The target is a cytoplasmic protein, possibly a single domain of it: MQTFLPYPDFKRSAEVLDRQRLGKQRSEALVLLRICRDGKSRWRNHPIWKMWSKNPEALALYGVVICEEWTRRGYRDTCKEKILEANREMGGAELPELRRRYEGREEGFLPTWFGSEEFHASHRSNLLRKDQDHYSAFGWTEPKDLCYLWPVPEDEEGS

The starting binder is a nanobody, numbered sequentially along its chain: EVQLVESGGGLVQAGGSLRLSCAASGSISRMLYMGWYRQAPGKQRVVVASIHRRGVTDYSNSVKGRFTISRDNAKNTVYLQMNSLKPEDTAVYYCWLQLLNGRQYWGQGTQVTVSS

Computed backbone of the complex, before any changes:
């Protein structure tokens, strides 16, 4: 499970994803958001949950942007409405406010790892490895063998 | 504009118990988590325990089975019951609150010292 972010921008990231990853990303964002809503899951120890657990409204907007790109490409989507419902069940802001906070880069809205070049480069490297034919068109120069960077906060005692 | 007021720290012998309290006030209607972090001298502040708005708790491995976090929703207060204390639990303990919009708030910290 991953939230693909080859760029430090939700829309730009969604626009470059291949069809397979874009389509699956909608449901994965929804599942992850519901884990944040409920505070329970077998995924709780996975680094992807730890990356987003403190920023569920940003995750909701990310999922909406993924779904919007999917429908812009002409595909049917049922995940956007469910994402917005899960966000409301947590007491999250309505979509227009989520967009304003994102566009204004409101302090605390985005996870602290968002915008790290090392993080986004690791995602470009992984995408190149998964589908070089698709991703070669974007001028990415990363080697295809970088590990995913999982920038989770230090939430446990160190070694 | 969230205020967190901690209490209950102190000095205790190994094997003993302490109970920390943290009362939250201010703009807290969209609270997502409350919990406790600690910072030992020369180390980074790390999570000890958290409680989700729906009541699900989580613990670091080093305290699991010895510490219990609980919440009194009516008082907007969280508690950390610390049993079977060890010298390595010595730290400043900070109350922590995470709002849904990503903002975090911290208490001033309370010293816990566990002597052998």
């Amino acid at each position: 499970m991953q939230t693909f972010l080859p760029y430090p921008d939700f829309k730009r990231s969604a626009e470059v994803l291949d069809r397979q990853r874009l389509g699956k990303q909608r449901s994965e964002a929804l599942v992850l958001l519901r884990i944040c809503r409920d505070g329970k899951s077998r995924w709780r120890n996975h680094p992807i949950w730890k990356m987003w657990s403190k920023n569920p409204e940003a995750l909701a907007l990310y999922g909406v942007v993924i779904c919007e790109e999917w429908t812009r490409r002409g595909y049917r989507d049922t995940c956007k409405e469910k994402i917005l419902e899960a966000n409301r069940e947590m007491g999250g802001a309505e979509l227009p406010e989520l967009r304003r906070r994102y566009e204004g880069r409101e302090e605390g809205f985005l996870p602290t790892w968002f915008g790290s070049e090392e993080f986004h480069a690791s995602h470009r490297s992984n995408l190149l490895r998964k589908d070089q034919d698709h991703y070669s068109a974007f001028g990415w120069t990363e080697p295809k063998d970088l590990c995913y960077l999982w920038p989770v906060p230090e939430d446990e005692e160190g070694s | 504009e969230v205020q967190l007021v901690e209490s209950g720290g102190g000095l205790v012998q190994a094997g003993g118990s302490l109970r920390l309290s943290c009362a939250a006030s201010g703009s807290i209607s969209r609270m997502l988590y409350m919990g406790w972090y600690r910072q030992a001298p020369g180390k980074q502040r790390v999570v000890v325990a958290s409680i989700h708005r729906r009541g699900v708790t989580d613990y670091s491995n080093s305290v699991k089975g010895r510490f219990t976090i609980s919440r009194d929703n009516a008082k907007n207060t969280v508690y950390l019951q610390m049993n079977s204390l060890k010298p390595e639990d010595t730290a400043v303990y900070y109350c922590w609150l995470q709002l849904l919009n990503g903002r975090q708030y911290w208490g001033q910290g309370t010293q816990v010292t566990v002597s052998s």

Structures and outcomes are computed rather than measured, with each effect drawn from a comparison of modelled interfaces.

The first step changes V to S at position 56, in CDR2, and computed binding goes down sharply. Binder V56 rests against target G39 and K40, whereas the serine variant cannot be placed reliably on the target. A smaller, polar side chain probably covers this stretch of target loop less well. The starting design remains the template, the best design so far, on which each step builds.

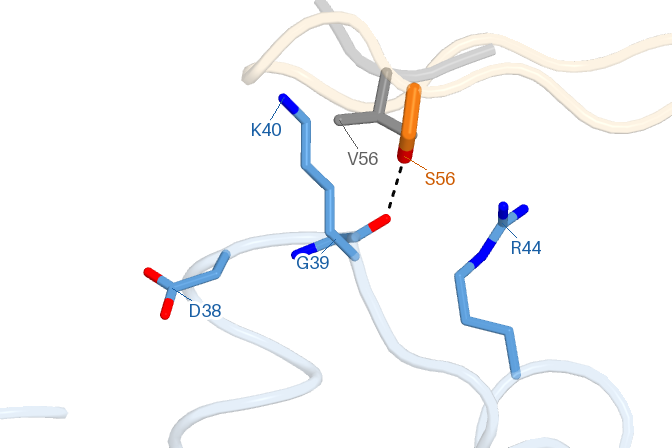
V to S at binder position 56, with the old side chain in gray, the new one in orange and target D38, G39, K40 and R44 in blue. These views use one predicted model apiece and draw its polar contacts as dashes; only those that persist from model to model count as bonds in the text.

With Y to E at position 33, in CDR1, the design is expected to be a much weaker binder. Binder Y33 only grazes target W49 and S53, and the variant has no dependable bound structure. Such light contacts do not explain the loss, although the ring may support the binder's own loops in a way that a charged glutamate cannot.

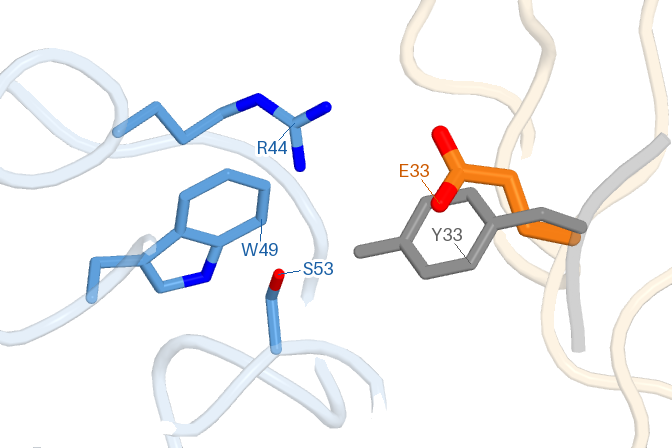
Y to E at binder position 33, shown with target R44, W49 and S53.

Changing R to G at position 54, in CDR2, is predicted to destabilize the complex greatly. Binder R54 forms a salt bridge with target D38 and lies against target R37, despite their like charges. No trustworthy arrangement emerges for the variant. Glycine removes the side chain and adds backbone flexibility, which apparently outweighs any relief from charge repulsion.

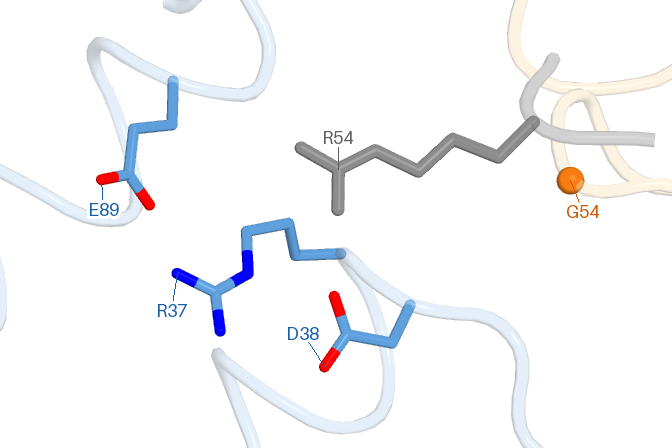
R to G at binder position 54, shown with target R37, D38 and E89.

The next step pairs R to P at position 53, in CDR2, with L to V at position 99, in CDR3, and computed binding falls steeply. In the template, binder R53 leans on target M90, while binder L99 just brushes target K54. The variant's placement is uncertain. Proline could remove the methionine contact and distort CDR2, but the two substitutions cannot be separated.

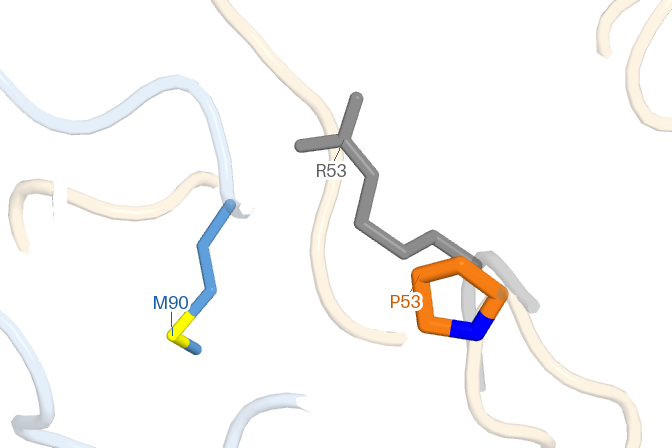
R to P at binder position 53, shown with target M90.

The substitution of N to S at position 101, in CDR3, is predicted to stabilize the complex. Binder N101 makes a backbone hydrogen bond to target E57, whereas S101 has only glancing contact with target E57, R101, G108 and F109. The contacts do not account for the gain; a smaller side chain may simply sit more easily here. This variant becomes the template.

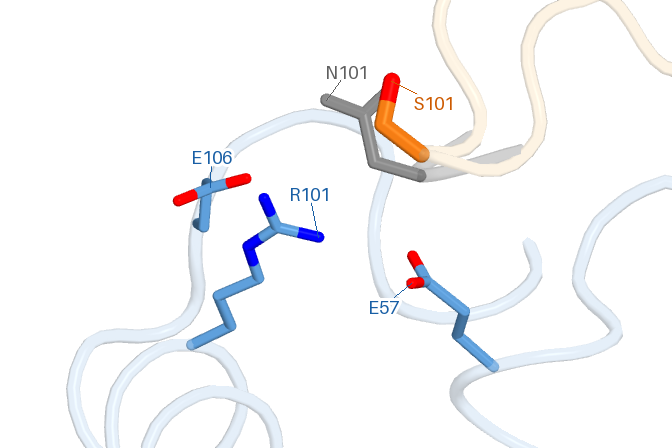
N to S at binder position 101, shown with target E57, R101 and E106.

Next comes Y to V at position 33, and computed binding goes far down. Binder Y33 still lies at the fringe of target W49 and S53, and the valine variant has no well-defined binding mode. Since an uncharged replacement also fares poorly, loss of the tyrosine itself is a likelier common cause than the charge of glutamate.

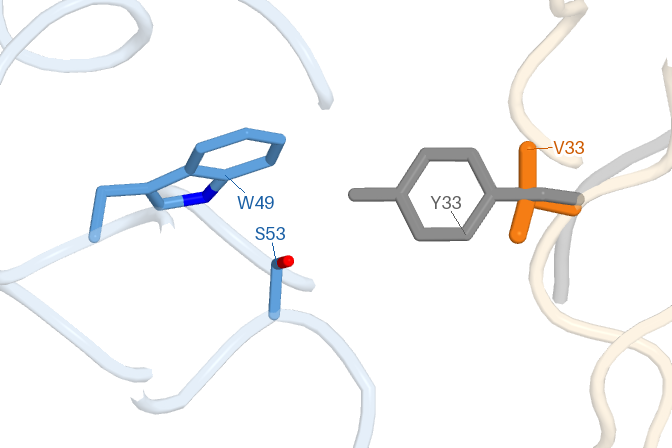
Y to V at binder position 33, shown with target W49 and S53.

Combining V to I at position 56 with S to N at position 101 gives what is expected to be a much weaker binder. In the template, binder V56 contacts target G39 and binder S101 touches the target only lightly; the variant cannot be positioned with confidence. Restoring asparagine undoes the earlier gain, leaving the starting design with only I56 changed. Because that design has a defined interface, the extra bulk of isoleucine probably contributes to the loss.

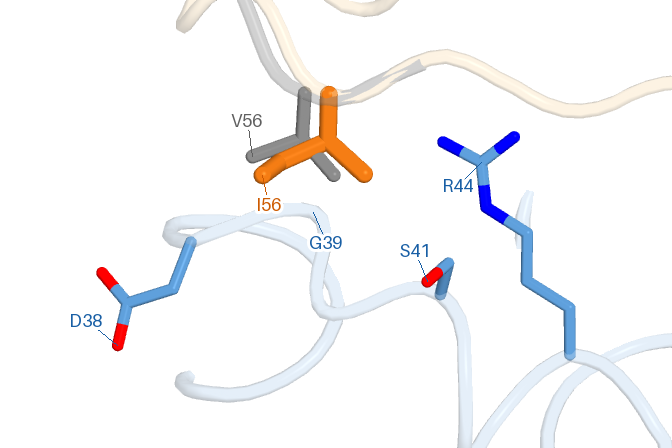
V to I at binder position 56, shown with target D38, G39, S41 and R44.

Together, Y to I at position 33 and R to F at position 53 are predicted to destabilize the complex severely. Binder R53 donates a hydrogen bond to the backbone of target M90 in this template, which a phenylalanine side chain cannot do. Binder Y33 remains marginal to target W49 and S53. With no reliable structure for the variant, either substitution or both could be responsible.

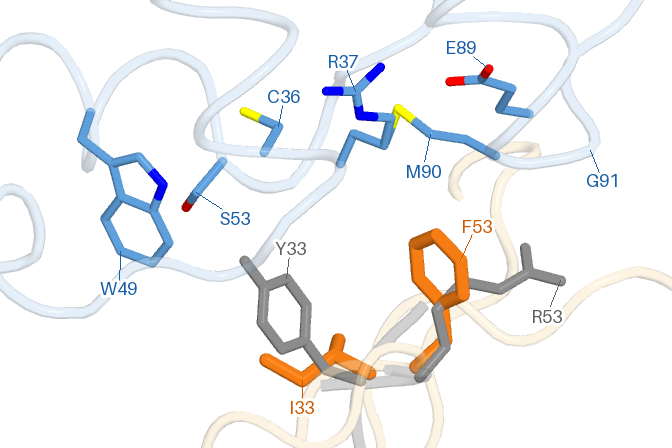
Y to I at binder position 33 and R to F at position 53, with target residues including R37, W49, S53 and M90.

A step in CDR1 changes R to K at position 30 and M to L at position 31, and computed binding goes up. Binder R30 forms a salt bridge with target E57 and a hydrogen bond to the backbone of target G91, but sits near the like charge of target R101. K30 instead simply rests against G91. Neither residue at binder position 31 makes a steady target contact.

Elsewhere, binder L32 gains contact with target K54, and binder V47 gains a backbone-to-backbone hydrogen bond with target D155. Reduced repulsion or a better-seated CDR1 could explain the result, though neither substitution can be credited alone. Both enter the template.

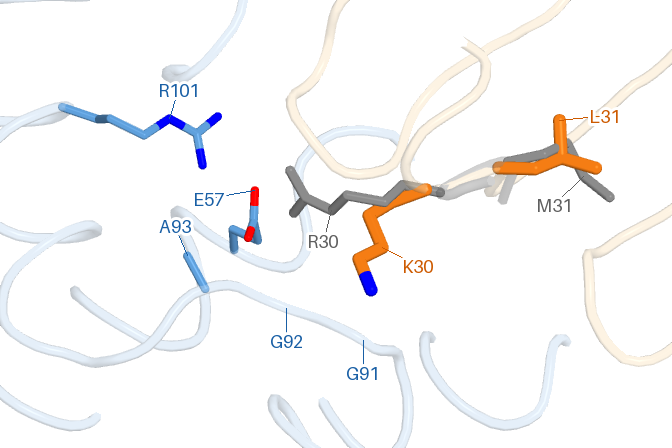
R to K at binder position 30 and M to L at position 31, shown with target E57, G91, G92, A93 and R101.

In CDR3, L to Y at position 100 together with S to T at position 101 lowers computed binding greatly. Binder L100 fits against target E57, M90 and G91, and the backbone of binder S101 now hydrogen bonds to target R101. The variant finds no convincing placement. A large aromatic ring or a branched threonine might crowd this patch, but their effects are not separated.

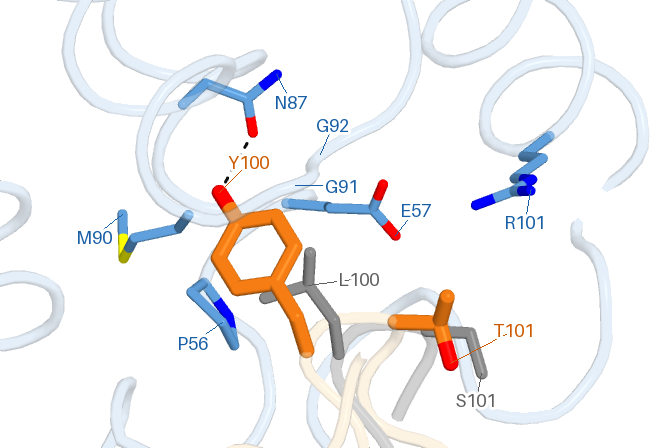
L to Y at binder position 100 and S to T at position 101, with target residues including E57, M90, G91 and R101.

A design carrying L to M at position 32, in CDR1, and D to Q at position 58, in CDR2, is expected to be a far weaker binder. Binder L32 lies against target K54 and P56, and binder D58 forms a salt bridge with target R44. The new contacts cannot be assigned reliably. Neutral glutamine gives up the charge pairing and methionine is more flexible than leucine, so either is a plausible cause.

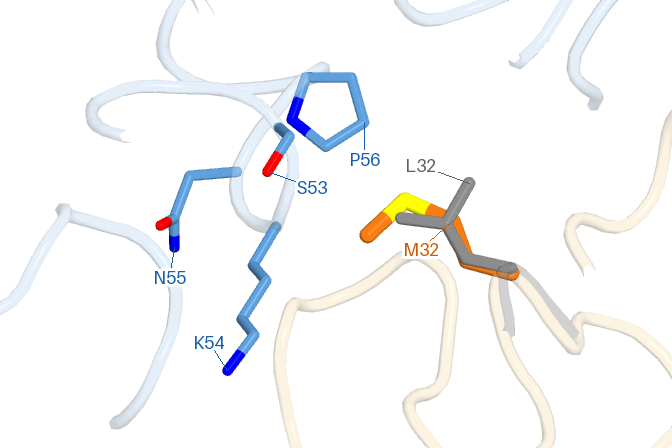
L to M at binder position 32, overlaid on the template's pose, with target S53, K54, N55 and P56.

Changing Q to N at position 98, in CDR3, raises computed binding by a large margin. Both residues sit against target K54 and hydrogen bond to its backbone, while the backbone bond from binder S101 to target R101 disappears. The contacts alone therefore do not explain the gain. Asparagine keeps the amide on a side chain one carbon shorter, and may make the same bond with less strain. N98 is carried into the template.

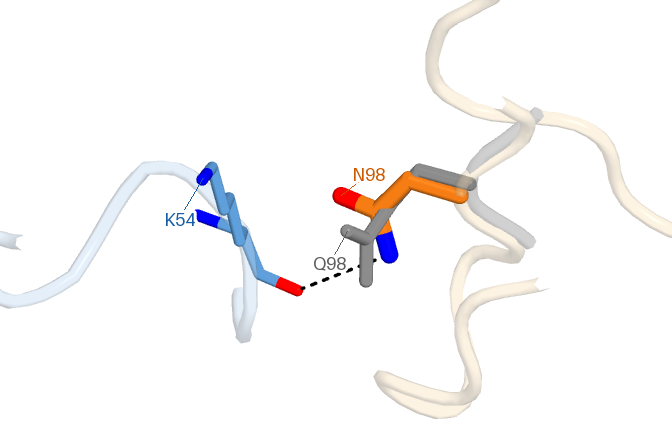
Q to N at binder position 98, shown with target K54.

At the same site, N to L at position 98 is predicted to destabilize the complex strongly. Leucine is similar in size and still contacts target K54, but its side chain cannot hydrogen bond to that residue's backbone. The contact between binder L32 and target K54 is also lost, as is a hydrogen bond from binder S62 to target E157. This suggests that the position needs a polar group as well as a suitable shape.

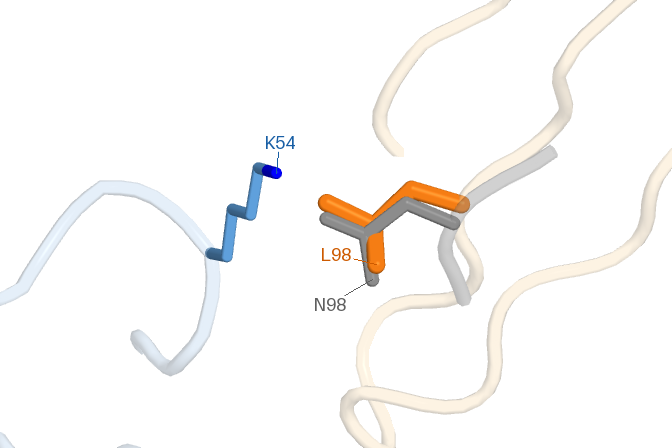
N to L at binder position 98, shown with target K54.

With V to H at position 56, computed binding goes down. Histidine lies against target G39 and K40 just as valine does, so the contacts offer no clear reason. Taken with the serine and isoleucine variants, the result suggests that this site suits the particular size and nonpolar surface of valine, which stays in the template.

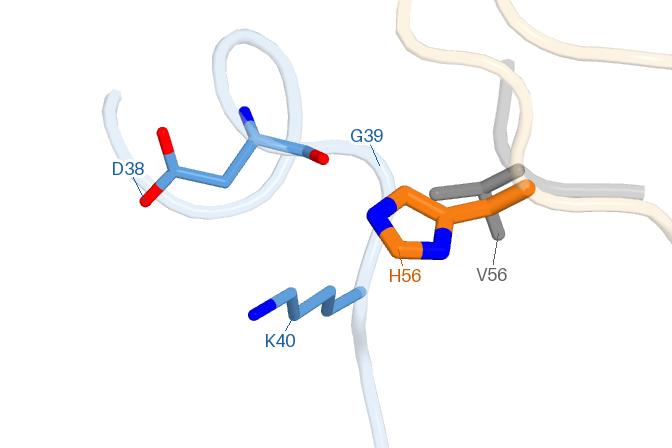
V to H at binder position 56, shown with target D38, G39 and K40.

The variant with Y to L at position 33 is expected to be a weaker binder. Its faint contacts shift from target W49 and S53 to S53 and K54, and the backbone hydrogen bond between binder V47 and target D155 is lost. The decline is milder than with glutamate or valine, although the templates differ. A loss elsewhere in the interface fits the idea that tyrosine helps to seat the binder indirectly.

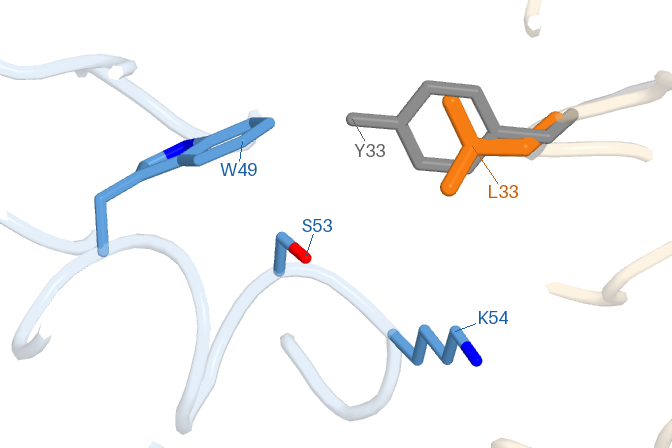
Y to L at binder position 33, shown with target W49, S53 and K54.

The substitution of N to Y at position 98 sends computed binding sharply down. Binder N98 is hydrogen bonded to the backbone of target K54, whereas the tyrosine variant has no credible bound arrangement. The ring is probably too large for this space, and its hydroxyl would lie too far out to stand in for the amide.

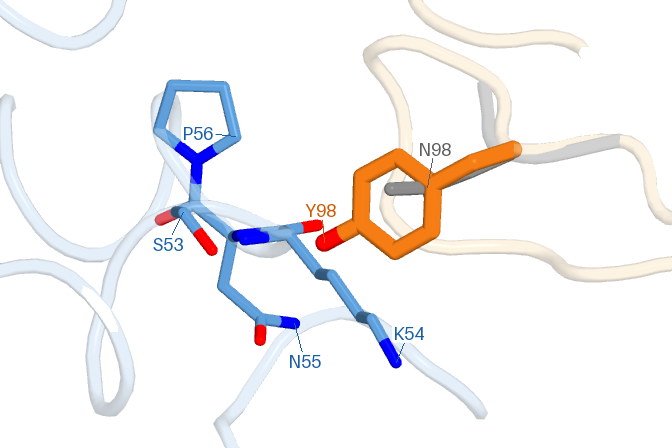
N to Y at binder position 98, overlaid on the template's pose, with target S53, K54, N55 and P56.

Changing G to Q at position 102, in CDR3, is predicted to destabilize the complex greatly. Binder G102 only skims target K54, N55 and G108, and the variant's position on the target is unresolved. These slight contacts leave the cause open: there may be little room for a side chain, or the loop may need a backbone shape that glycine adopts most easily.

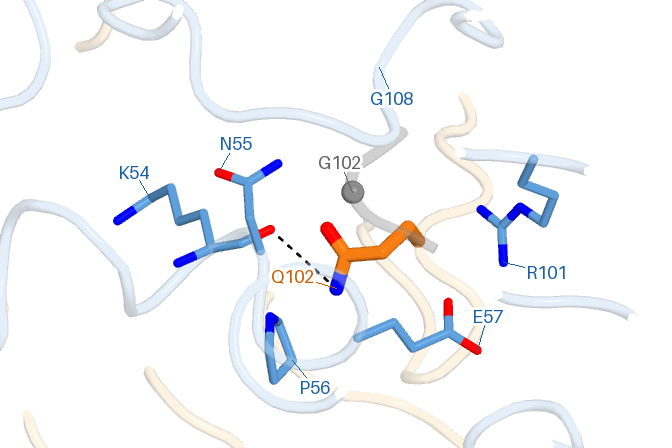
G to Q at binder position 102, shown with target K54, N55, P56, E57, R101 and G108.

The best design overall carries R to K at position 30, M to L at position 31, Q to N at position 98 and N to S at position 101. It is expected to be a much stronger binder than the starting nanobody, and its interface is predicted with confidence.

Its sequence is: EVQLVESGGGLVQAGGSLRLSCAASGSISKLLYMGWYRQAPGKQRVVVASIHRRGVTDYSNSVKGRFTISRDNAKNTVYLQMNSLKPEDTAVYYCWLNLLSGRQYWGQGTQVTVSS

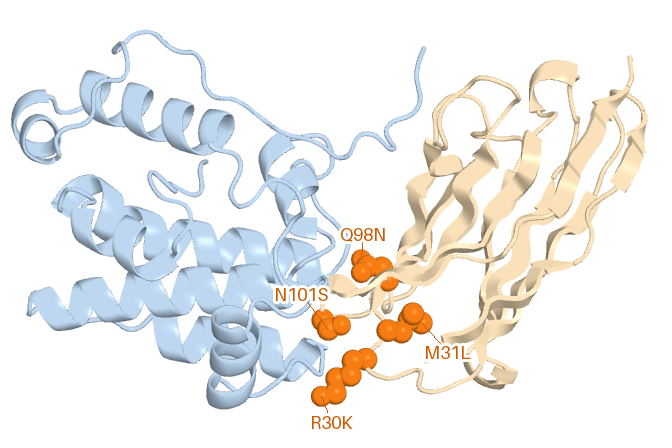
The whole final complex, with the target in pale blue, the binder in pale orange and the side chains that differ from the start as orange spheres.

The predictions favor a binder that surrounds target K54, with a short amide at position 98 bonding to its backbone, L32 and W96 packed against it, and Y37 adding a hydrogen bond. At target M90 and G91, they favor binder L100 and R53, with K30 accompanied by L31 and small residues, S101 and G102, further along CDR3. In CDR2, the preferred design pairs positive R54 with target D38 and negative D58 with target R44, sets compact V56 against target G39 and K40, and bonds H52 to the backbone of target C36. Framework residues Y37, Q44, V46, V47 and S62 engage the target's acidic stretch from E154 to E157. The framework contacts, H52 and W96 are untested, and positions 30, 31, 32, 53, 58 and 100 are varied only in pairs.

The predictions argue against a longer, nonpolar or aromatic side chain at binder position 98, against replacing V56 with something polar or larger, against stripping away the R54 side chain, and against glutamine at position 102. They also favor keeping Y33, which shows that a residue with little direct contact can still matter greatly to computed binding.